The target was a sigma factor from Lysinibacillus parviboronicapiens.

Target sequence: MELETIYITYMNDIYRYLYSLTKNHTLAEDLLQDAFTKAHITLLGQEIQDIKPWLFKVAYYTYIDSTRNLVVRVYTHRFIKWCIITTTH

Starting minibinder: MIEEIRREVEEAYEELRRRGGPDPESYFELARKFRRRIKELPDEDAKEFLREFKRRTAELRAREESPEEIFFWELLYHVAFGIVVFRKRR

Computed backbone of the complex, before any changes:
Amino acid sequence: MELETIYITYMNDIYRYLYSLTKNHTLAEDLLQDAFTKAHITLLGQEIQDIKPWLFKVAYYTYIDSTRNLVVRVYTHRFIKWCIITTTH
Amino acid sequence: MIEEIRREVEEAYEELRRRGGPDPESYFELARKFRRRIKELPDEDAKEFLREFKRRTAELRAREESPEEIFFWELLYHVAFGIVVFRKRR
């Protein structure tokens, strides 16, 4: 499934979820876009079988990172593997 | 503002070409930087970047450029795509 299709399909559900956590339209949009950026980088190096629950996990951890001032820690194992695969090609 | 953003994008691209692709953390921060910059633009200007990034991606694929160079423009394309599509929803 192409990333554009994934975004269009799940954008509203993820936005609503993030809004329920933040109660802030601007913050919820920012987190939505951050979550899909993380998804894009992760999906480059691997396929995800059950995309919807995975996307919600990415959104949740994106929100958690924003509240705890944590930076770029979501799917660290996957990023390391992705980076190795991209570099060898 | 639009010309300033273009200059910043070209500078980032030339850095990638000179030194090779950054790690995933650097790509994420690059995407966040340009998302903030493009969100400041009117819809017509954001759509122009969307079209430009798509064109650059297609050109590089046709020339069979490195995956890292293609990914750079794809990443920015999806950044602009997210902004433009979300605005249509609201």
């Amino acid at each position: 499934m192409e990333l554009e299709t994934i975004y269009i399909t799940y954008m509203n559900d993820i936005y609503r979820y993030l809004y329920s956590l933040t109660k802030n339209h601007t913050l919820a949009e920012d987190l939505l876009q951050d979550a899909f950026t993380k998804a894009h980088i992760t999906l480059l190096g691997q396929e995800i079988q059950d995309i919807k629950p995975w996307l919600f996990k990415v959104a949740y951890y994106t929100y958690i990172d924003s509240t705890r001032n944590l930076v770029v820690r979501v799917y660290t194992h996957r990023f390391i593997k992705w980076c190795i695969i991209t570099t060898t090609h | 503002m639009i010309e300033e953003i273009r200059r910043e994008v070209e500078e980032a691209y030339e850095e990638l070409r000179r030194r090779g692709g950054p790690d995933p953390e650097s790509y994420f921060e690059l995407a966040r930087k340009f998302r903030r910059r493009i969100k400041e633009l009117p819809d017509e200007d954001a759509k122009e970047f969307l079209r430009e990034f798509k064109r650059r991606t297609a050109e590089l694929r046709a020339r069979e450029e490195s995956p890292e160079e293609i990914f750079f423009w794809e990443l920015l394309y999806h950044v602009a795509f997210g902004i433009v599509v979300f605005r249509k929803r609201r």

All structures and binding outcomes here were computed predictions, not laboratory measurements.

The first candidate combined Glu25Ile and Gly82Ile. In the binder's helix 2, Glu25 grazed target Val72; in helix 4, the Gly82 backbone hydrogen-bonded to target Tyr7 and Gln33. The binder with these substitutions was predicted to underperform the starting design. Ile82 lay against target Tyr7, Met11, Gln33 and Phe36, but the hydrogen bonds disappeared. A branched side chain may have held the helix away, although neither substitution was tested alone.

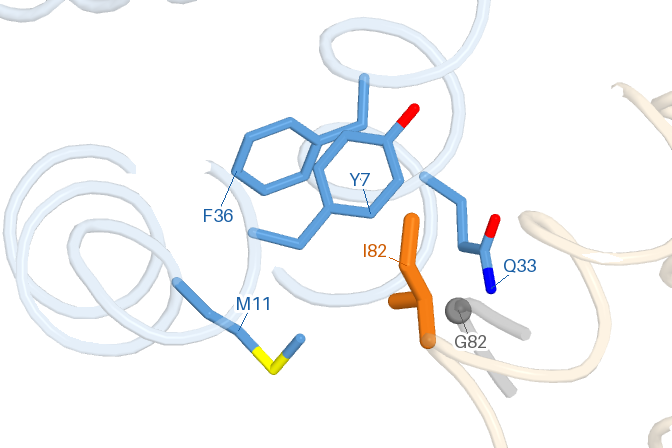
Gly82Ile, with the old residue in gray, the new one in orange, and target Tyr7, Met11, Gln33 and Phe36 in blue. Throughout, dashed lines are the polar contacts of just the one model drawn; a bond that most other predictions lack is treated as absent in the text.

Phe71Met and Val85Tyr both altered helix 4, where Phe71 rested on target His40, Ile41 and Leu44, and Val85 on target Tyr7 and Met11. For this pair, the predicted binding verdict was unfavorable. Tyr85 added target Ile8, while Met71 retained only Leu44. Losing the ring's broad contact may have outweighed anything the tyrosine offered.

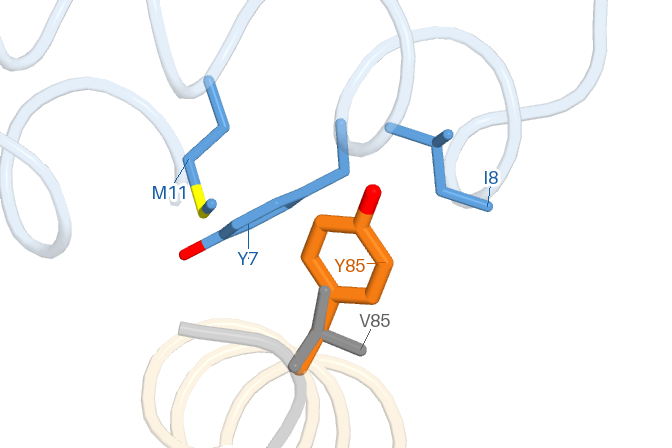
Val85Tyr with target Tyr7, Ile8 and Met11.

Lys39Arg replaced a helix 2 lysine that formed a salt bridge with target Asp30. The variant's interface was predicted to bind no differently, so the starting design stayed. Arg39 reached target Glu29 as well as Asp30, while binder Arg89 lost its hydrogen bond to target Asn12. Either positive side chain seemed to suit this acidic patch.

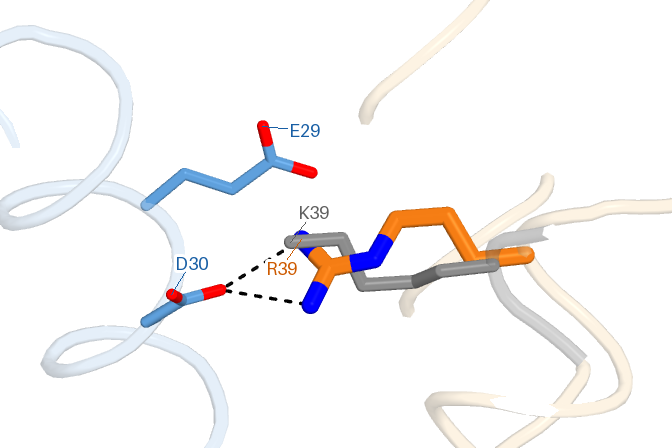
Lys39Arg with target Glu29 and Asp30.

Phe86Leu changed a helix 4 ring seated among target Met11, Tyr15, Glu29 and Leu32. The model indicated impaired binding. Leu86 touched only Glu29, and binder Gly82 lost its backbone hydrogen bonds. Leucine was probably too small to fill the site and keep the adjacent turn of helix in place.

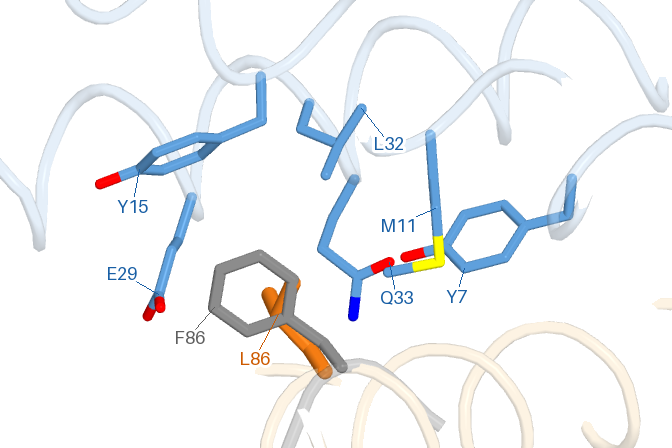
Phe86Leu with target Met11, Tyr15, Glu29 and Leu32.

Phe71Pro and Phe81Leu replaced helix 4 rings, the former touching target His40, Ile41 and Leu44, the latter target Glu4, Tyr7 and Ile8. Of the starting design and this variant, the better predicted binder was the starting design. Pro71 kept only Leu44, and Leu81 only Glu4. Reduced packing was a likely cause, and proline may also have strained the helix.

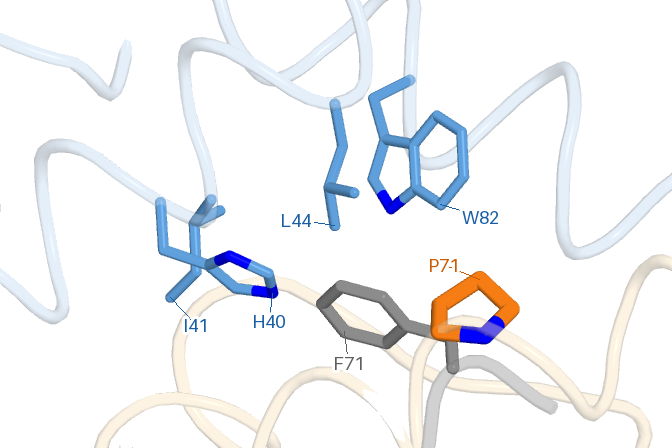
Phe71Pro with target His40, Ile41, Leu44 and Trp82.

His78Phe exchanged a helix 4 histidine lying against target Leu3, Glu4 and His40. The binder with His78Phe was predicted to outbind the starting design and became the best design so far, the basis for subsequent candidates. Phe78 contacted Leu3 and His40, and binder Arg90 gained a hydrogen bond to target His25. A nonpolar ring plausibly suited the surface near Leu3 better, since burying it left no polar atoms needing partners.

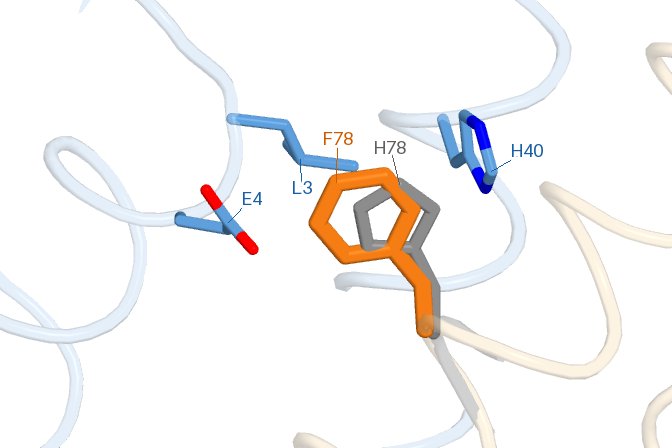
His78Phe with target Leu3, Glu4 and His40.

Phe86Lys put a charge where the binder's ring now touched target Tyr15, His25, Glu29 and Leu32. Here the predicted binding verdict was strongly unfavorable. Lys86 formed a salt bridge with Glu29 but gave up the other contacts. Binder Lys39 lost its own bridge to Glu29, and binder Gly82 its hydrogen bonds. An ion pair apparently could not replace aromatic packing.

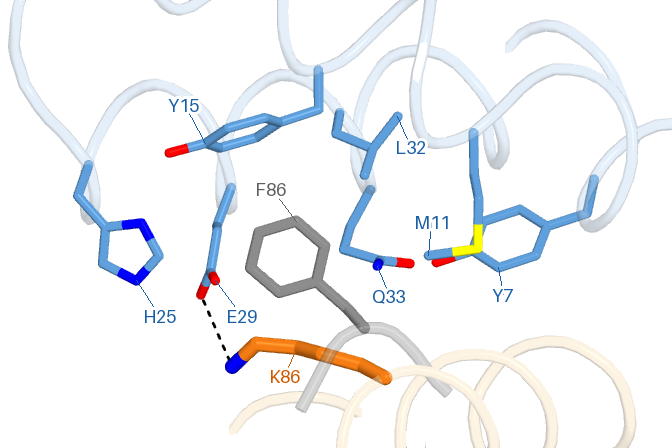
Phe86Lys with target Tyr15, His25, Glu29 and Leu32.

Arg32Asp came with Phe81Asn. Arg32, in helix 2, formed a salt bridge with target Asp34, and Phe81 covered target Glu4, Tyr7 and Ile8. This variant was predicted to bind far worse than the best design so far. It could not be placed reliably on the target, leaving its contacts unknown. Charge repulsion and lost hydrophobic surface were both plausible causes.

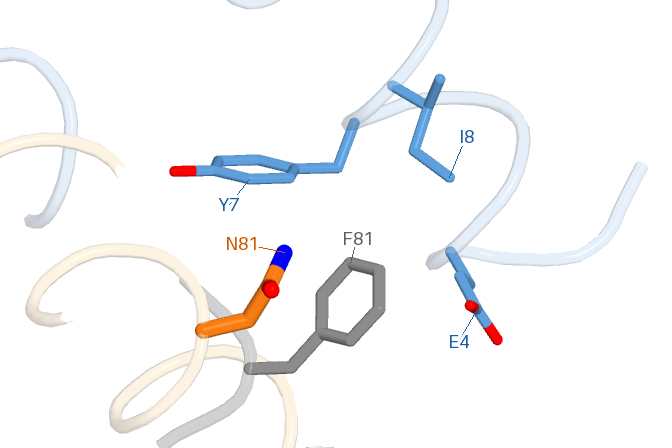
Phe81Asn with target Glu4, Tyr7 and Ile8.

Arg35Glu reversed the charge of a helix 2 residue that bridged to target Asp30 and Asp34 and leaned on target Gln33. The model indicated severely impaired binding. Glu35 still touched Gln33, but its negative charge sat close to those aspartates. Turning attraction into repulsion most likely explained the loss.

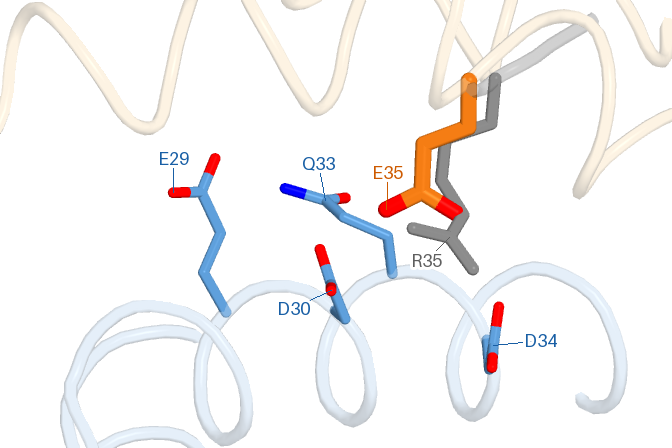
Arg35Glu with target Glu29, Asp30, Gln33 and Asp34.

Lys39Arg was next paired with Ile83Trp. Lys39 bridged to target Glu29 and Asp30, while Ile83, in helix 4, only brushed target Gln33. Between this variant and the best design so far, predicted binding favored the latter by a wide margin. Arg39 kept the bridges and Trp83 skimmed Glu29 and Gln33, but binder Phe86 and Arg90 lost contact with target His25. Since Lys39Arg alone had been neutral in the starting design, suspicion fell on the bulky tryptophan, which may have shifted the helix.

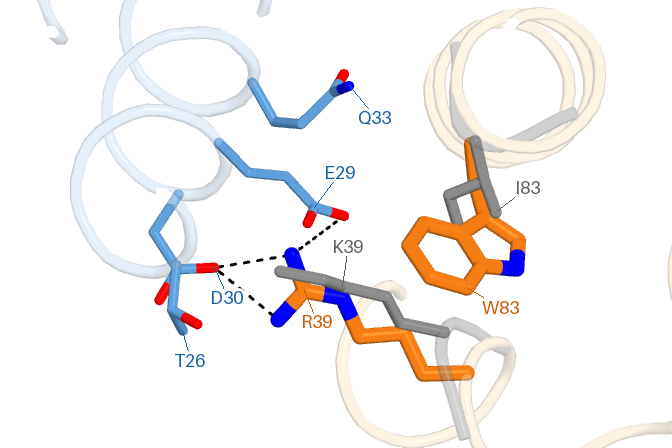
Lys39Arg and Ile83Trp with target Thr26, Glu29, Asp30 and Gln33.

Arg89Tyr changed a residue at the end of helix 4 that rested on target Met11. The binder with Arg89Tyr was predicted to match the best design so far and was not carried forward. Tyr89 made only glancing contact with target Met11 and Asn12, while binder Arg90 traded its hydrogen bond with target His25 for contact with target Tyr15. This end of the binder seemed able to rearrange at little cost.

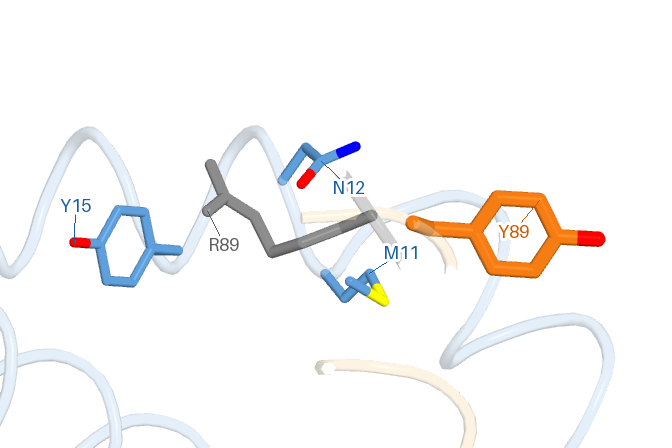
Arg89Tyr with target Met11, Asn12 and Tyr15.

Phe86Trp enlarged the ring facing target Tyr15, His25, Glu29 and Leu32. The computed binding verdict on this substitution was neutral, and phenylalanine stayed. Trp86 touched target Met11, Tyr15, Glu29 and Leu32 and hydrogen-bonded to Glu29. Alongside the leucine and lysine results, this suggested that a large aromatic face mattered most.

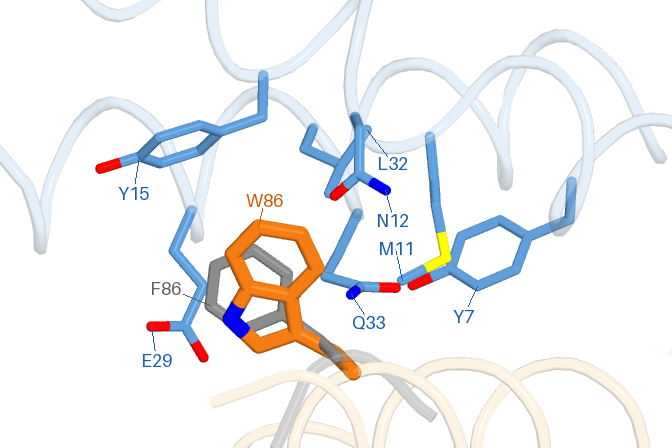
Phe86Trp with target Met11, Tyr15, Glu29 and Leu32.

Glu25Gln removed the charge from a helix 2 residue then lying against target Tyr75. The variant's interface was expected to bind about as before, so glutamate remained. Gln25 just reached target Arg73, suggesting a peripheral position whose charge contributed little.

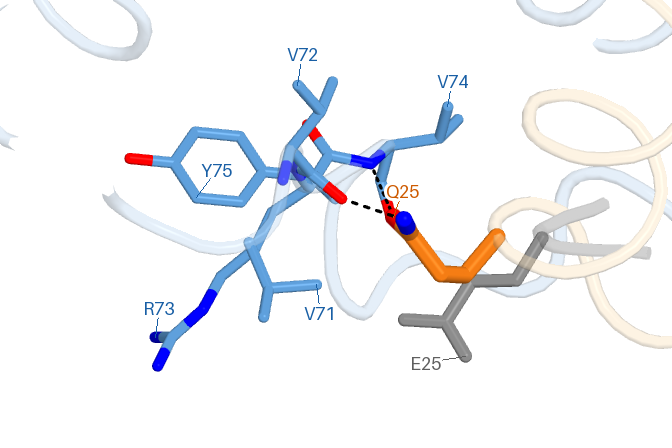
Glu25Gln with target Val72, Arg73 and Tyr75.

Pro24Ala replaced the neighboring helix 2 proline, which also touched target Tyr75. The model indicated essentially unaltered binding, and the substitution was set aside. Ala24 met target Phe79 instead, and binder Arg90 lost its hydrogen bond to target His25. Neither of the former contacts appeared essential.

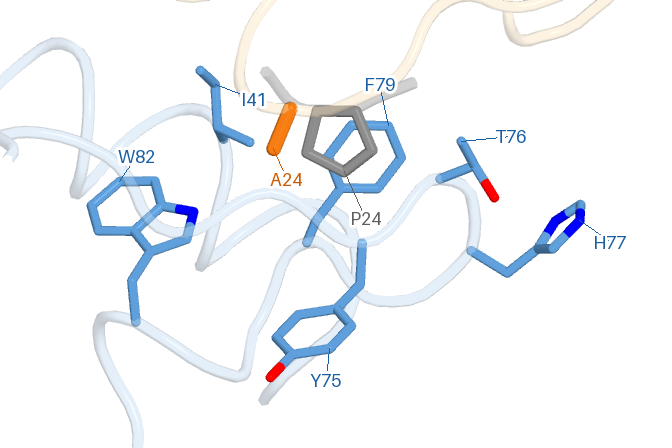
Pro24Ala with target Tyr75 and Phe79.

Arg90Ala shortened the binder's terminal loop residue, which touched and hydrogen-bonded to target His25. Of this variant and the best design so far, neither was the better predicted binder, and arginine stayed. Ala90 had no lasting target contact. The hydrogen bond therefore seemed an unlikely explanation for the earlier gain from His78Phe.

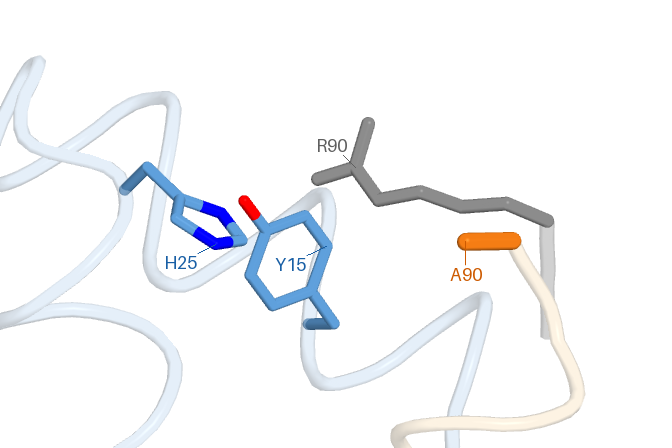
Arg90Ala with target Tyr15 and His25.

Gly82Met and Val85Gln altered adjacent turns of helix 4. The Gly82 backbone bonded to target Tyr7 and Gln33, and Val85 touched target Tyr7 and Met11. The binder with both was predicted to match the best design so far and was not adopted. Met82 kept the bond to Tyr7 and lay against Tyr7 and Gln33, while Gln85 met target Tyr7 and Ile8. Flexible methionine may have fitted more easily than isoleucine, although different accompanying substitutions clouded that comparison.

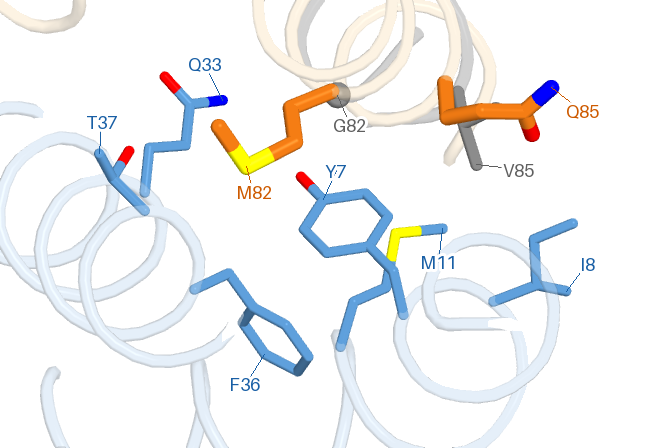
Gly82Met and Val85Gln with target Tyr7, Ile8, Met11 and Gln33.

Pro24Thr introduced a small polar residue where proline touched target Tyr75. The predicted binding verdict was neutral, so proline remained. Thr24 settled against target Ile41. As with alanine, the change of partner suggested that this position had no firmly defined seat.

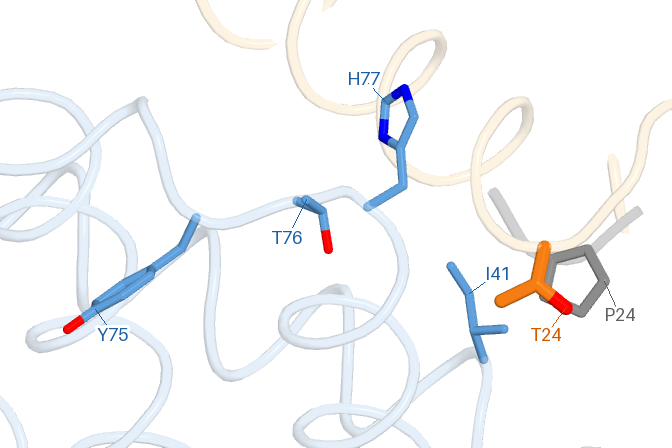
Pro24Thr with target Ile41, Tyr75, Thr76 and His77.

Pro24Ala and Arg89Leu together replaced binder residues touching target Tyr75 and Met11, respectively. This variant's interface was modelled as binding no differently, and neither substitution was kept. Ala24 grazed target Ile41 and Thr76, while Leu89 maintained the Met11 contact. Both positions again seemed tolerant, probably because they lay at the edges of the interface.

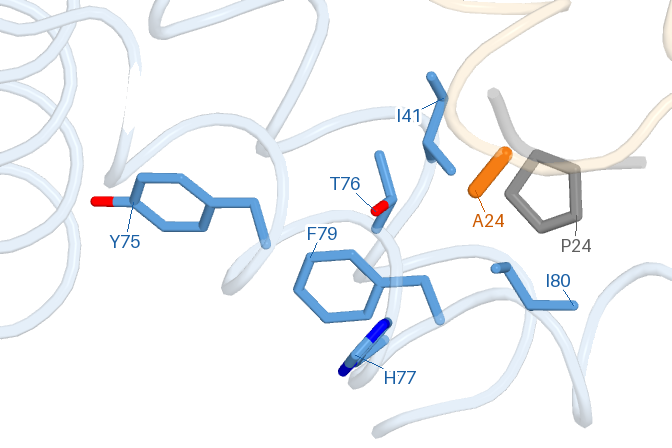
Pro24Ala with target Ile41, Tyr75 and Thr76.

Glu68Ser was combined with Arg90Gln. Glu68, in helix 4, had no consistent target contact, and Arg90 hydrogen-bonded to target His25. The model indicated improved binding over the best design so far, and both substitutions were kept. Ser68 likewise found no stable partner, Gln90 only brushed His25, and target Met11 contacted binder Phe86 in place of Val85. These contacts did not explain the gain, and neither substitution could be credited alone.

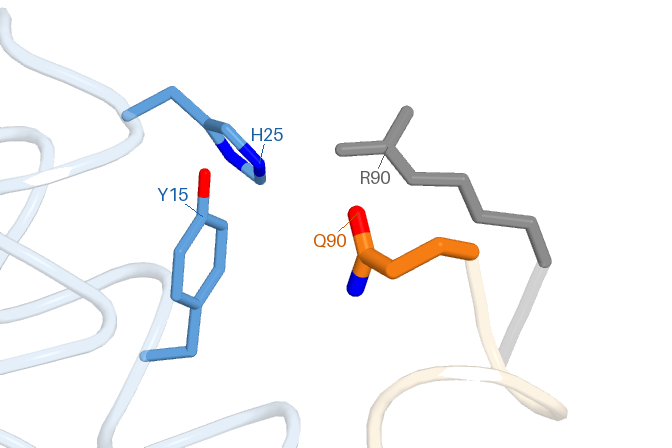
Arg90Gln with target Tyr15 and His25.

The best design overall carried Glu68Ser, His78Phe and Arg90Gln. It was predicted to bind better than the starting design, with a confidently modelled interface.

Final sequence: MIEEIRREVEEAYEELRRRGGPDPESYFELARKFRRRIKELPDEDAKEFLREFKRRTAELRAREESPSEIFFWELLYFVAFGIVVFRKRQ

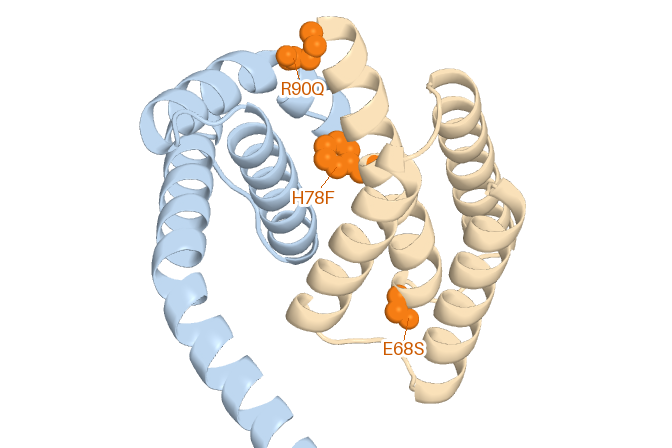
The whole final complex, with the target in pale blue, the binder in pale orange and side chains that differ from the start as orange spheres.

The predictions favored a binder with aromatic side chains along helix 4 and positive ones along helix 2. Binder position 78 preferred phenylalanine to histidine, and in the final design that ring met target Leu3, Tyr7, Phe36 and His40. Position 86 needed a large ring, phenylalanine or tryptophan, against target Tyr15, Glu29 and Leu32. Binder Phe71 and Phe81 also looked worth keeping, though they were changed only in pairs, as did a close backbone approach to target Tyr7 at position 82.

On helix 2, the clearest case for positive charge was Arg35, with Arg32 and Lys39 also facing the acidic stretch of target Glu29, Asp30 and Asp34. Binder Tyr27, Phe28, Leu75 and Tyr77 made contacts but were never varied, while positions 24, 25, 89 and 90 tolerated some change. The predictions argued against acidic residues opposite the target's aspartates, against leucine or lysine at 86 and, less certainly, against isoleucine at 82 or tryptophan at 83.